Biochemist: Our target is a putative nucleotidyltransferase from Actinomycetes, and the binder is an antibody Fv.

Target: MTDEEIDSIVGRIVEVARPERVLMFGSYAKGRATVNSDLDLLVVMPTDAPALVRASEVEPYLGGWAVPVDLHFVTAEELEEYGREEHHFLHSVLRSGQTLYQRDRESGA

Starting Fv: VH: EVQLVESGGGLVQPGGSLRLSCSASGFTFRVWHMHWVRQVPGKGLVWISFTNQDGDRTAYADSVRGRFIISRDNAKNTLYLEMNNLRGEDTAVYYCARINPRRADWGQGTLVTVSS VL: DIQLTQSPDSLAVSLGERATINCKSSQSLYDEELGSNQLNWYQQRPGQPPRLLIHWEDRRASGVPDRFSGSGFGTDFTLTITSLQAEDVAIYYCQQTFSKPYTFGQGTKLEIK

Computed backbone of the complex, before any changes:
Amino acid sequence: MTDEEIDSIVGRIVEVARPERVLMFGSYAKGRATVNSDLDLLVVMPTDAPALVRASEVEPYLGGWAVPVDLHFVTAEELEEYGREEHHFLHSVLRSGQTLYQRDRESGA
Amino acid sequence: EVQLVESGGGLVQPGGSLRLSCSASGFTFRVWHMHWVRQVPGKGLVWISFTNQDGDRTAYADSVRGRFIISRDNAKNTLYLEMNNLRGEDTAVYYCARINPRRADWGQGTLVTVSS
Amino acid sequence: DIQLTQSPDSLAVSLGERATINCKSSQSLYDEELGSNQLNWYQQRPGQPPRLLIHWEDRRASGVPDRFSGSGFGTDFTLTITSLQAEDVAIYYCQQTFSKPYTFGQGTKLEIK
Repeated sequence: MTDEEIDSIVGRIVEVARPERVLMFGSYAKGRATVNSDLDLLVVMPTDAPALVRASEVEPYLGGWAVPVDLHFVTAEELEEYGREEHHFLHSVLRSGQTLYQRDRESGA
Repeated sequence: EVQLVESGGGLVQPGGSLRLSCSASGFTFRVWHMHWVRQVPGKGLVWISFTNQDGDRTAYADSVRGRFIISRDNAKNTLYLEMNNLRGEDTAVYYCARINPRRADWGQGTLVTVSS
Repeated sequence: DIQLTQSPDSLAVSLGERATINCKSSQSLYDEELGSNQLNWYQQRPGQPPRLLIHWEDRRASGVPDRFSGSGFGTDFTLTITSLQAEDVAIYYCQQTFSKPYTFGQGTKLEIK
């Protein structure tokens, strides 16, 4: 998958989901992707929905992808809390992932 | 395929005004933060201004605050810099940039010369 | 405003050798919410706009060769170029994105010895 394709995918996600942050992880982030690899993305957004149903509330509005994309939806609070837990999935994403999008934050103001 | 094309540079007298435009294509312009960065020929990069995706949050370097106005028109995929009360120190190449965590895209720049 | 000071201002390195460029920040660039140091490295070849090499301290941008690497923490950061090639002749800048204004270092000119 090309960088232009990844940039386009991220742009659609940002437009529809209005996330705070999008991270790429897994084989693409490690530079080990093959033709059979999925693009793994963590989408950080505010939501009251339980984890199991988050995808069904967002993915229908994104349309389809020509390539395999796997979306994971979390809140910023979950990422902060569980990202510090050494054995947690989100810790692994923060450690080895790459941020593709970060919403502007009011820092220090 | 991503392209940023600046225009509107030229020669202007001190105290004058100039409006720069940056035409964007090849990406979803309206969801990305945008920046202006300038470079005096032969010198380093200087960050000038920022706008968020909606245009409702902006920031400026102290050297231009109150004189320059960044804006965007998401329907036209265009970023703007209105420059007022120009000074000799504003002479530079002005770059339009998308600065993302993993990816940055820059235009070729437009030269602004402030000279009497 | 956060000041970034690069060292050296210029250096000459033989082809195939290692170049090291340092960037020191007037305050910490570590963002606890993002889990990262908010420092980027750019390459600017003569007559071209800047090119992103390293984002958030140590993460190579897309299409950047493995010979470029970033390291550091807090206030002290390093760009390392191994196996130096003729195409690496450029000026290198660090930039912080921790707080606005998003300042750049003064630049480091790299030449082939």

Where is the site?

Structural biologist: It spans the helix from Asp3 to Glu15, nearby Arg18 and Arg21, the strand from Gln98 to Gln102, and the loop carrying Asp104, Arg105 and Glu106. All structures and binding outcomes here are computed, not measured. Antibody residues take H: for heavy or L: for light, target residues have no prefix, and numbering is sequential along each chain.

Biochemist: What happens with H:F50L and H:P101Y?

Structural biologist: Predicted binding is far weaker than for the starting design, which stays the current lead. Originally, H:Phe50 in CDR-H2 rests against Asp104, and H:Pro101 in CDR-H3 against Thr99. The mutant cannot be placed reliably on the target, so its contacts offer no explanation.

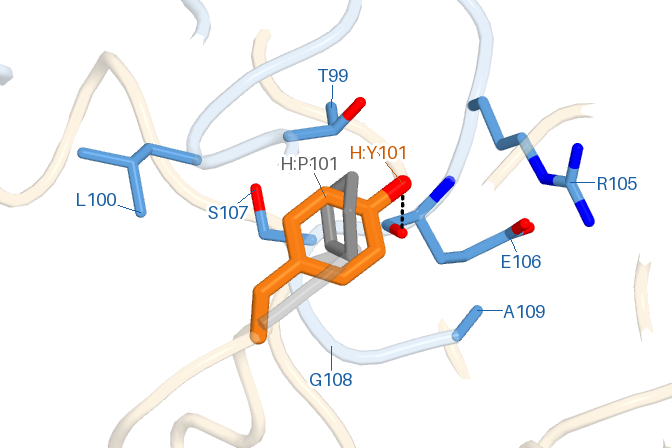
H:P101Y, with the old side chain gray, the new one orange, and target residues including Thr99 and Leu100 blue. Each close-up shows one of several predicted models, with close polar atoms joined by dashes; the text goes by what most predictions agree on, which may be fewer bonds.

Biochemist: And H:R102W with L:R59I?

Structural biologist: The modelled interface improves, making this the current lead. In CDR-H3, H:Arg102 forms a salt bridge with Asp3 and contacts Met24, Gln98 and Leu100; tryptophan instead lies against Asp3, Ile6, Asp7 and Leu100. In CDR-L2, L:Arg59 hydrogen-bonds to the Gly97 backbone, whereas isoleucine only grazes Gln98. Covering hydrophobic Ile6 and Leu100 with a broad ring may outweigh the lost polar contacts, though neither mutation is isolated.

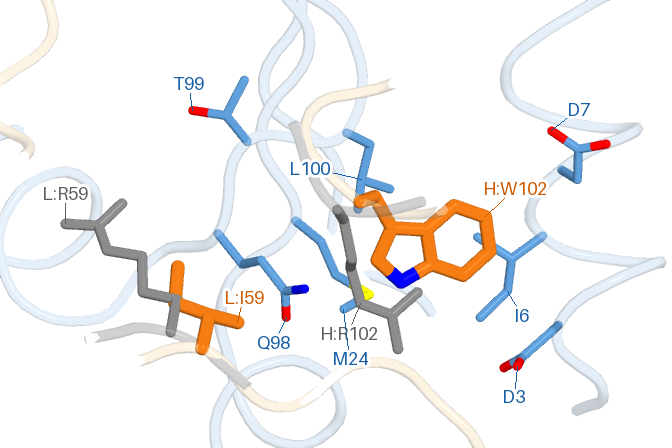
H:R102W and L:R59I with Asp3, Ile6, Asp7, Gln98 and Leu100.

Biochemist: How about H:W32Y and L:L34S?

Structural biologist: Predicted affinity decreases. H:Trp32 in CDR-H1 touches Val10 and Tyr101; tyrosine keeps Tyr101 and hydrogen-bonds to Asp7, but loses Val10. In CDR-L1, serine retains the backbone hydrogen bond from L:Leu34 to Arg21 but gives up packing against Gln102 and Arg105. New polar contacts, here and elsewhere, apparently fail to make up the difference.

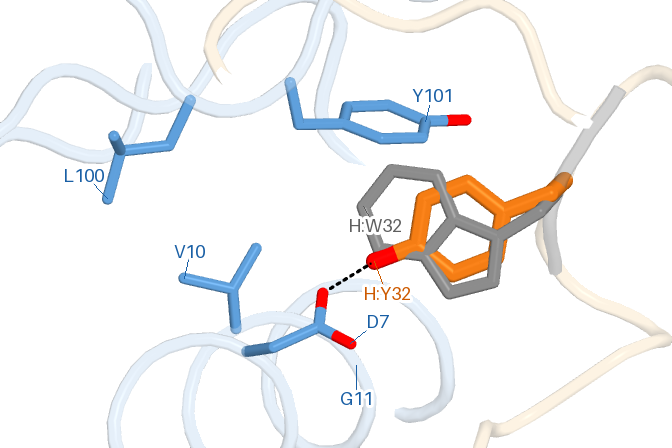
H:W32Y beside Asp7, Val10 and Tyr101.

Biochemist: What if H:F50L comes with L:Y102W?

Structural biologist: That is predicted to be very harmful. Unlike phenylalanine, H:Leu50 merely brushes Asp104 and Ser107, while either ring at L:102 in CDR-L3 hardly reaches Asp104. H:His33 and H:Arg57 also lose their polar bonds to Asp104, so H:Phe50 may help seat this target loop.

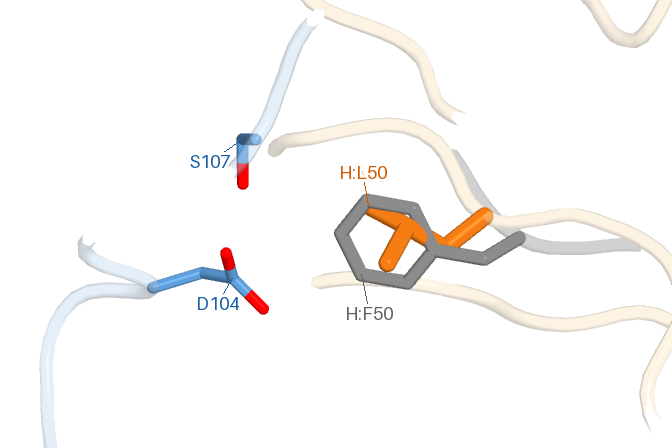
H:F50L near Asp104 and Ser107.

Biochemist: What do H:R98D and L:I59V do?

Structural biologist: The modelled interface deteriorates sharply. H:Arg98 in CDR-H3 forms a salt bridge with Asp7, whereas aspartate finds no lasting contact. L:Val59 sits more closely against Gln98 than isoleucine does, and H:Arg103 picks up Asp7, but the mutant is not rescued. Reversing a charge facing the acidic helix is the likelier cost.

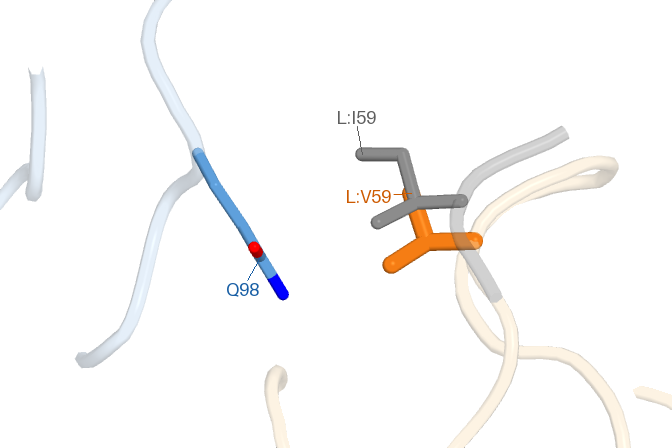
L:I59V next to Gln98.

Biochemist: And H:R57Q plus H:R98N?

Structural biologist: Predicted binding is much weaker. H:Arg57 in CDR-H2 pairs with Asp104 and leans on Glu106, while glutamine only skims them. H:Asn98 loses the Asp7 bridge and gains nothing steady. Removing both positive charges probably suits this acidic surface poorly.

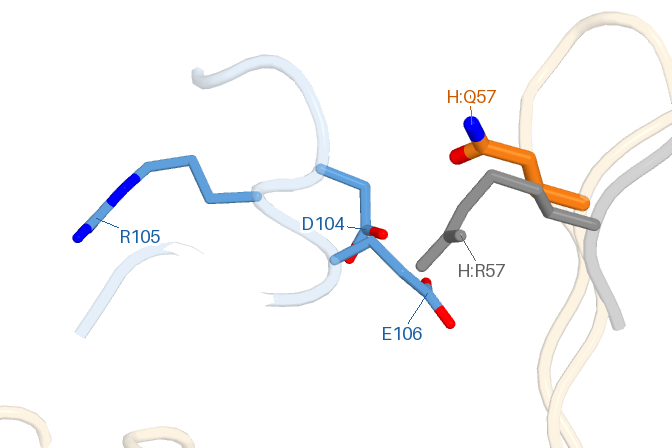
H:R57Q with Asp104, Arg105 and Glu106.

Biochemist: How does H:Q53D with L:G35Q fare?

Structural biologist: Predicted affinity increases, and both mutations join the current lead. In CDR-H2, the hydrogen bond from H:Gln53 to Tyr101 gives way to a salt bridge from aspartate to Arg18, plausibly a better match for that basic spot. In CDR-L1, L:Gln35 just reaches Leu94, where glycine has no stable contact. H:Thr28 also meets Gly11, and H:Arg57 gains a bridge to Glu106, so the benefit may be shared.

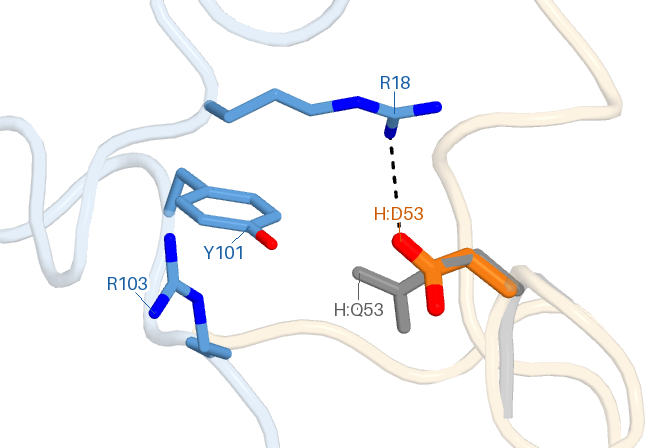
H:Q53D among Arg18, Tyr101 and Arg103.

Biochemist: What about H:T28I and L:L34N?

Structural biologist: The pair is predicted to be harmless but no help, so the current lead stands. In CDR-H1, H:Ile28 extends threonine's Gly11 contact to Arg12 and Glu15. L:Asn34 replaces leucine's packing against Arg21, Gln102 and Arg105 with hydrogen bonds to Arg21 and Gln102. H:Asp54 gains a bridge to Arg18, yet the added contacts bring no clear advantage.

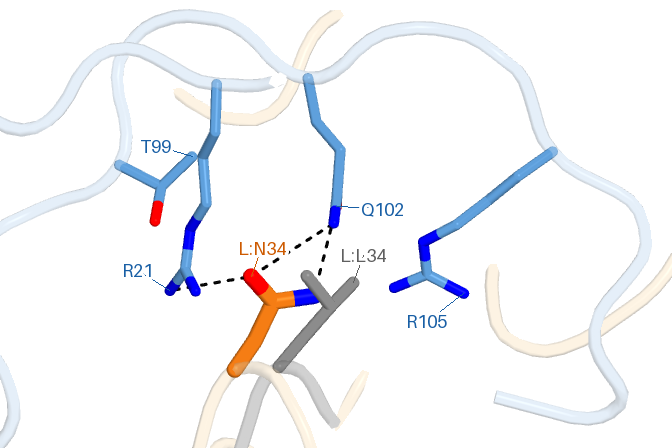
L:L34N beside Arg21, Gln102 and Arg105.

Biochemist: And H:R30D with L:L34S?

Structural biologist: This mutant is computed to be unfavorable. H:Arg30 in CDR-H1 forms a salt bridge with Glu15, despite lying near Arg18; aspartate puts a negative charge beside that glutamate. L:Ser34 trades leucine's packing for glancing contact with Arg21 and Gln102. Both repulsion and the shorter reach could contribute.

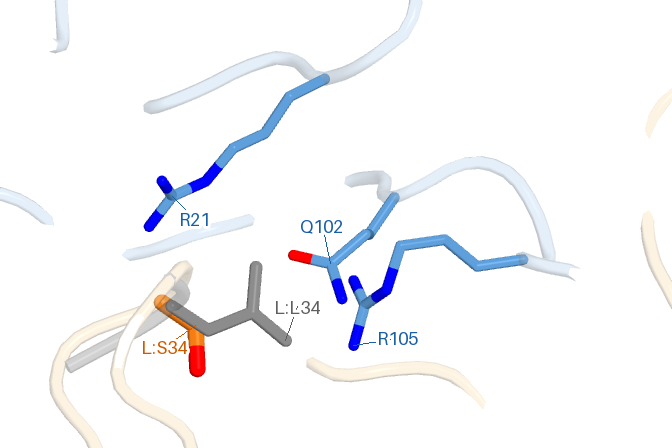
L:L34S with Arg21, Gln102 and Arg105.

Biochemist: What comes of H:V31L and L:L34Y?

Structural biologist: Predicted affinity decreases steeply. H:Leu31 in CDR-H1 touches Val14 and Glu15 just as valine does, and L:Tyr34 keeps leucine's partners while adding hydrogen bonds to Gln102 and Arg105. Those contacts don't explain the drop. Elsewhere, H:Thr28 loses Gly11 and H:His33 loses Arg103, hinting that extra bulk shifts the fit.

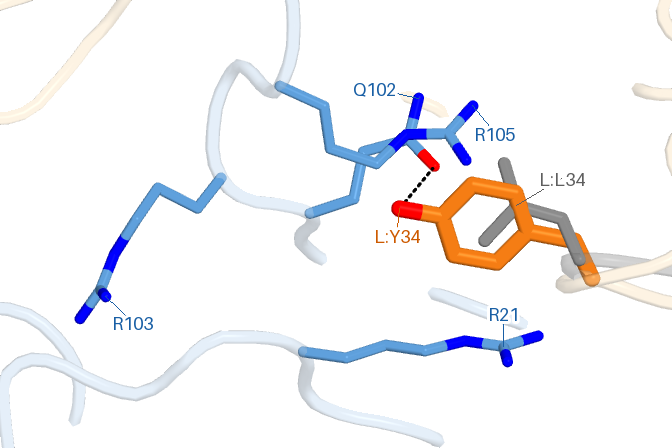
L:L34Y among Arg21, Gln102, Arg103 and Arg105.

Biochemist: Suppose H:H33D accompanies L:L34N?

Structural biologist: That is predicted to be helpful, and it becomes the current lead. H:His33 in CDR-H1 contacts Arg103 and Asp104 and hydrogen-bonds to the latter's backbone; aspartate loses these and sits near Asp104's like charge. L:Asn34 again swaps packing for hydrogen bonds to Arg21 and Gln102, and H:Asn52 now meets Asp104. Given the apparent repulsion, the contacts don't readily explain the gain.

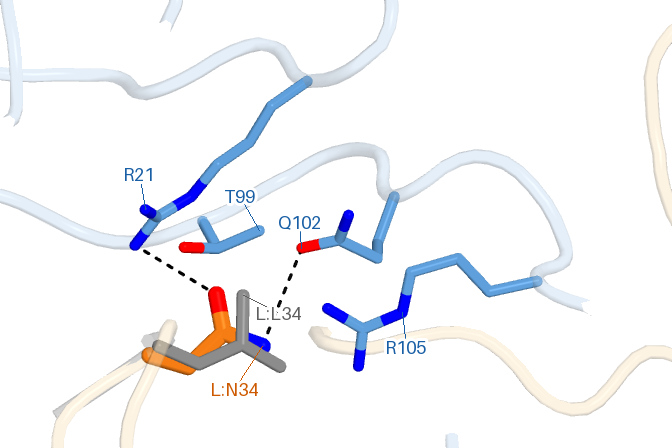
L:L34N near Arg21, Thr99, Gln102 and Arg105.

Biochemist: How about H:R30N and H:R57N?

Structural biologist: Predicted binding is about the same, so neither is kept. H:Asn30 holds Glu15 through a hydrogen bond instead of a salt bridge. H:Asn57 replaces the Asp104 bridge with hydrogen bonds to Asp104 and the backbones of Glu106 and Gly108. These bonds may compensate, along with a new bridge from H:Arg103 to Asp7.

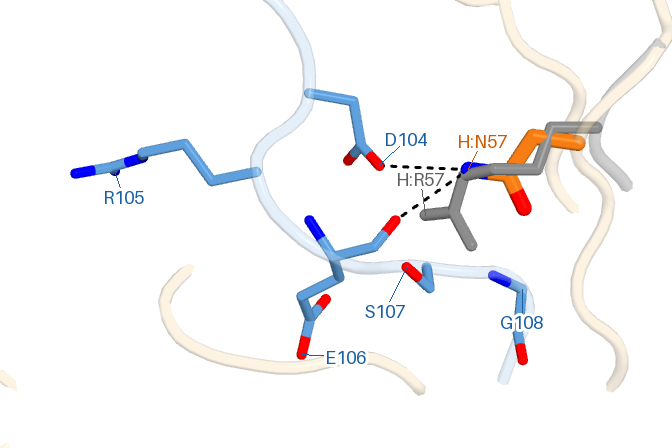
H:R57N alongside Asp104, Glu106 and Gly108.

Biochemist: And H:T28D with H:F50K?

Structural biologist: Together they are computed to be strongly unfavorable. H:Thr28 rests on Gly11 and Glu15, whereas aspartate brings a like charge near Glu15. H:Lys50 forms a salt bridge with Asp104, but the ring's packing disappears, as does the H:Asn52 contact there. Repulsion, loss of the ring, or both may outweigh that bridge.

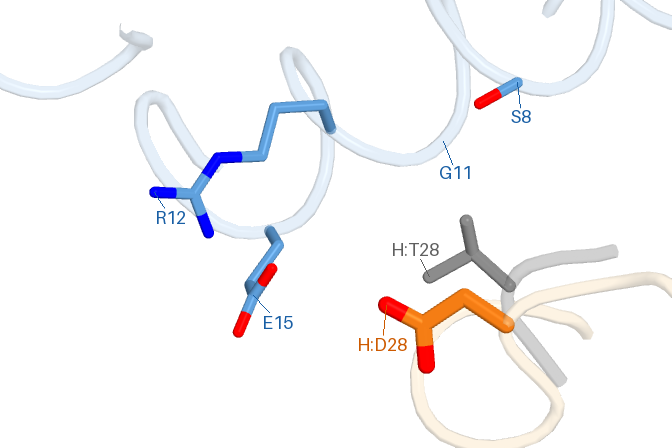
H:T28D near Gly11, Arg12 and Glu15.

Biochemist: What do L:N34L and L:D58S give?

Structural biologist: Predicted affinity is essentially unchanged, and the current lead stays. L:Leu34 lies against Gln102 and Arg105 in place of asparagine's hydrogen bonds, while neither residue at L:58 in CDR-L2 engages the target steadily. Leucine and asparagine thus look comparable, suggesting indirectly that H:H33D contributes to the earlier gain.

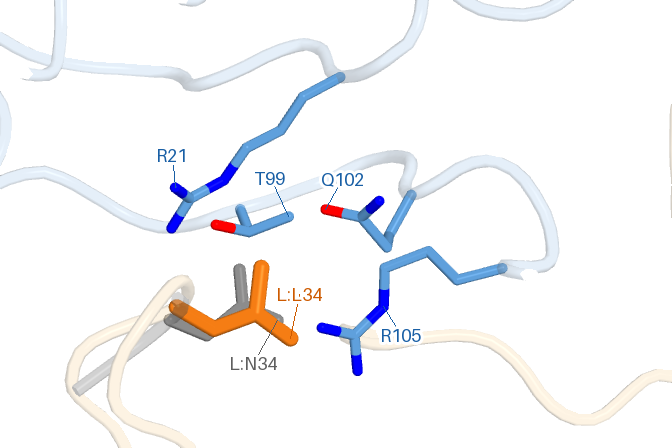
L:N34L with Arg21, Gln102 and Arg105.

Biochemist: What about H:P101G and L:E33L?

Structural biologist: The modelled interface is about as good as before, so these aren't adopted. H:Pro101 contacts Thr99 and Tyr101, while glycine scarcely meets Thr99. In CDR-L1, the salt bridge from L:Glu33 to Arg105 becomes leucine packing against Arg21 and Arg105, plus a backbone hydrogen bond to Arg21. Arginine's long stem can accept nonpolar neighbors, so gains and losses may balance.

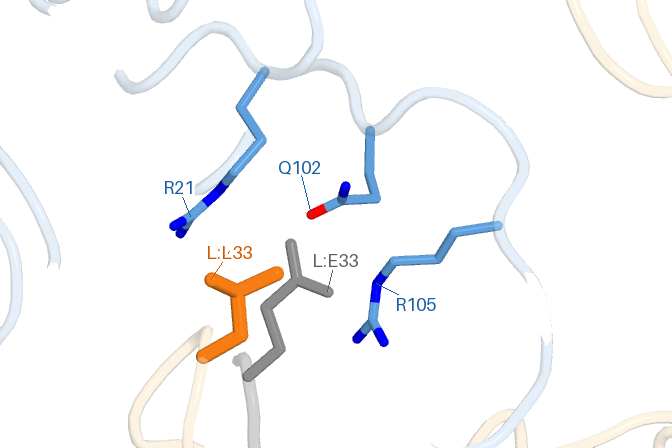
L:E33L beside Arg21, Gln102 and Arg105.

Biochemist: And H:D53K with H:R98Y?

Structural biologist: Predicted binding is far weaker. H:Lys53 touches Val14 but sets a positive charge near Arg18, aspartate's former partner. H:Tyr98 loses the Asp7 bridge without a stable replacement, and H:Thr28 leaves Gly11. Breaking both charge pairs probably accounts for much of the loss.

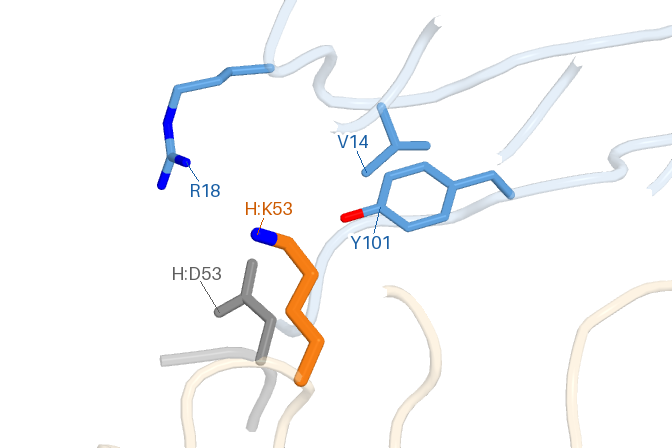
H:D53K with Val14, Arg18 and Tyr101.

Biochemist: Which design comes out best overall?

Structural biologist: The one carrying H:H33D, H:Q53D, H:R102W, L:L34N, L:G35Q and L:R59I. Its predicted binding is far stronger than the starting design's, and its interface is modelled with confidence.

Final Fv: VH: EVQLVESGGGLVQPGGSLRLSCSASGFTFRVWDMHWVRQVPGKGLVWISFTNDDGDRTAYADSVRGRFIISRDNAKNTLYLEMNNLRGEDTAVYYCARINPWRADWGQGTLVTVSS VL: DIQLTQSPDSLAVSLGERATINCKSSQSLYDEENQSNQLNWYQQRPGQPPRLLIHWEDIRASGVPDRFSGSGFGTDFTLTITSLQAEDVAIYYCQQTFSKPYTFGQGTKLEIK

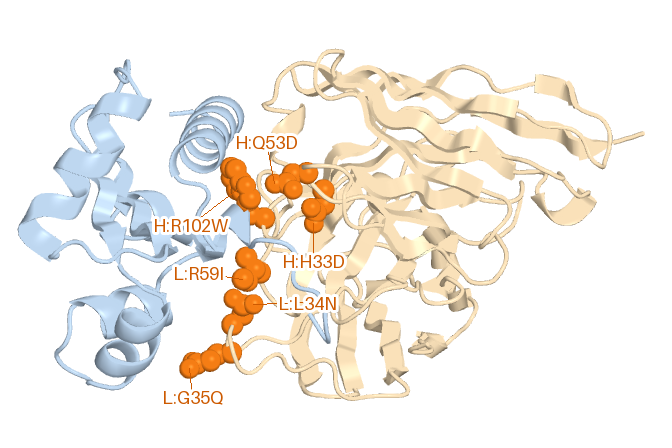
The whole final complex, with the target pale blue, the binder pale orange, and side chains that differ from the start as orange spheres.

Biochemist: So what does this target want from a binder?

Structural biologist: Because the mutations come in pairs, individual preferences are inferences. Along the helix and strand, the predictions favor broad aromatic side chains: H:Trp102 over Ile6 and Leu100, and H:Trp32 against Val10 and Tyr101. They also favor complementary charges, particularly H:Arg98 facing Asp7 and H:Asp53 facing Arg18.

At the loop, the favored design surrounds Asp104 with H:Phe50, H:Arg57 and L:Lys100, and offers Arg105 the acids L:Asp31 and L:Glu33. Some salt bridges appear replaceable: asparagines at H:30 and H:57, or leucine at L:33, are tolerated when other contacts form. At L:34, either asparagine or leucine fits.

The predictions argue against replacing H:Phe50 or H:Arg98, since every such mutant fares much worse. More tentatively, they discourage acids at H:28 or H:30 beside Glu15, lysine at H:53 beside Arg18, serine at L:34, and enlarging H:31 and L:34 together. H:Asp33 near Asp104 shows that a like charge can be accommodated, so the predictions favor a good overall fit above any single pairing.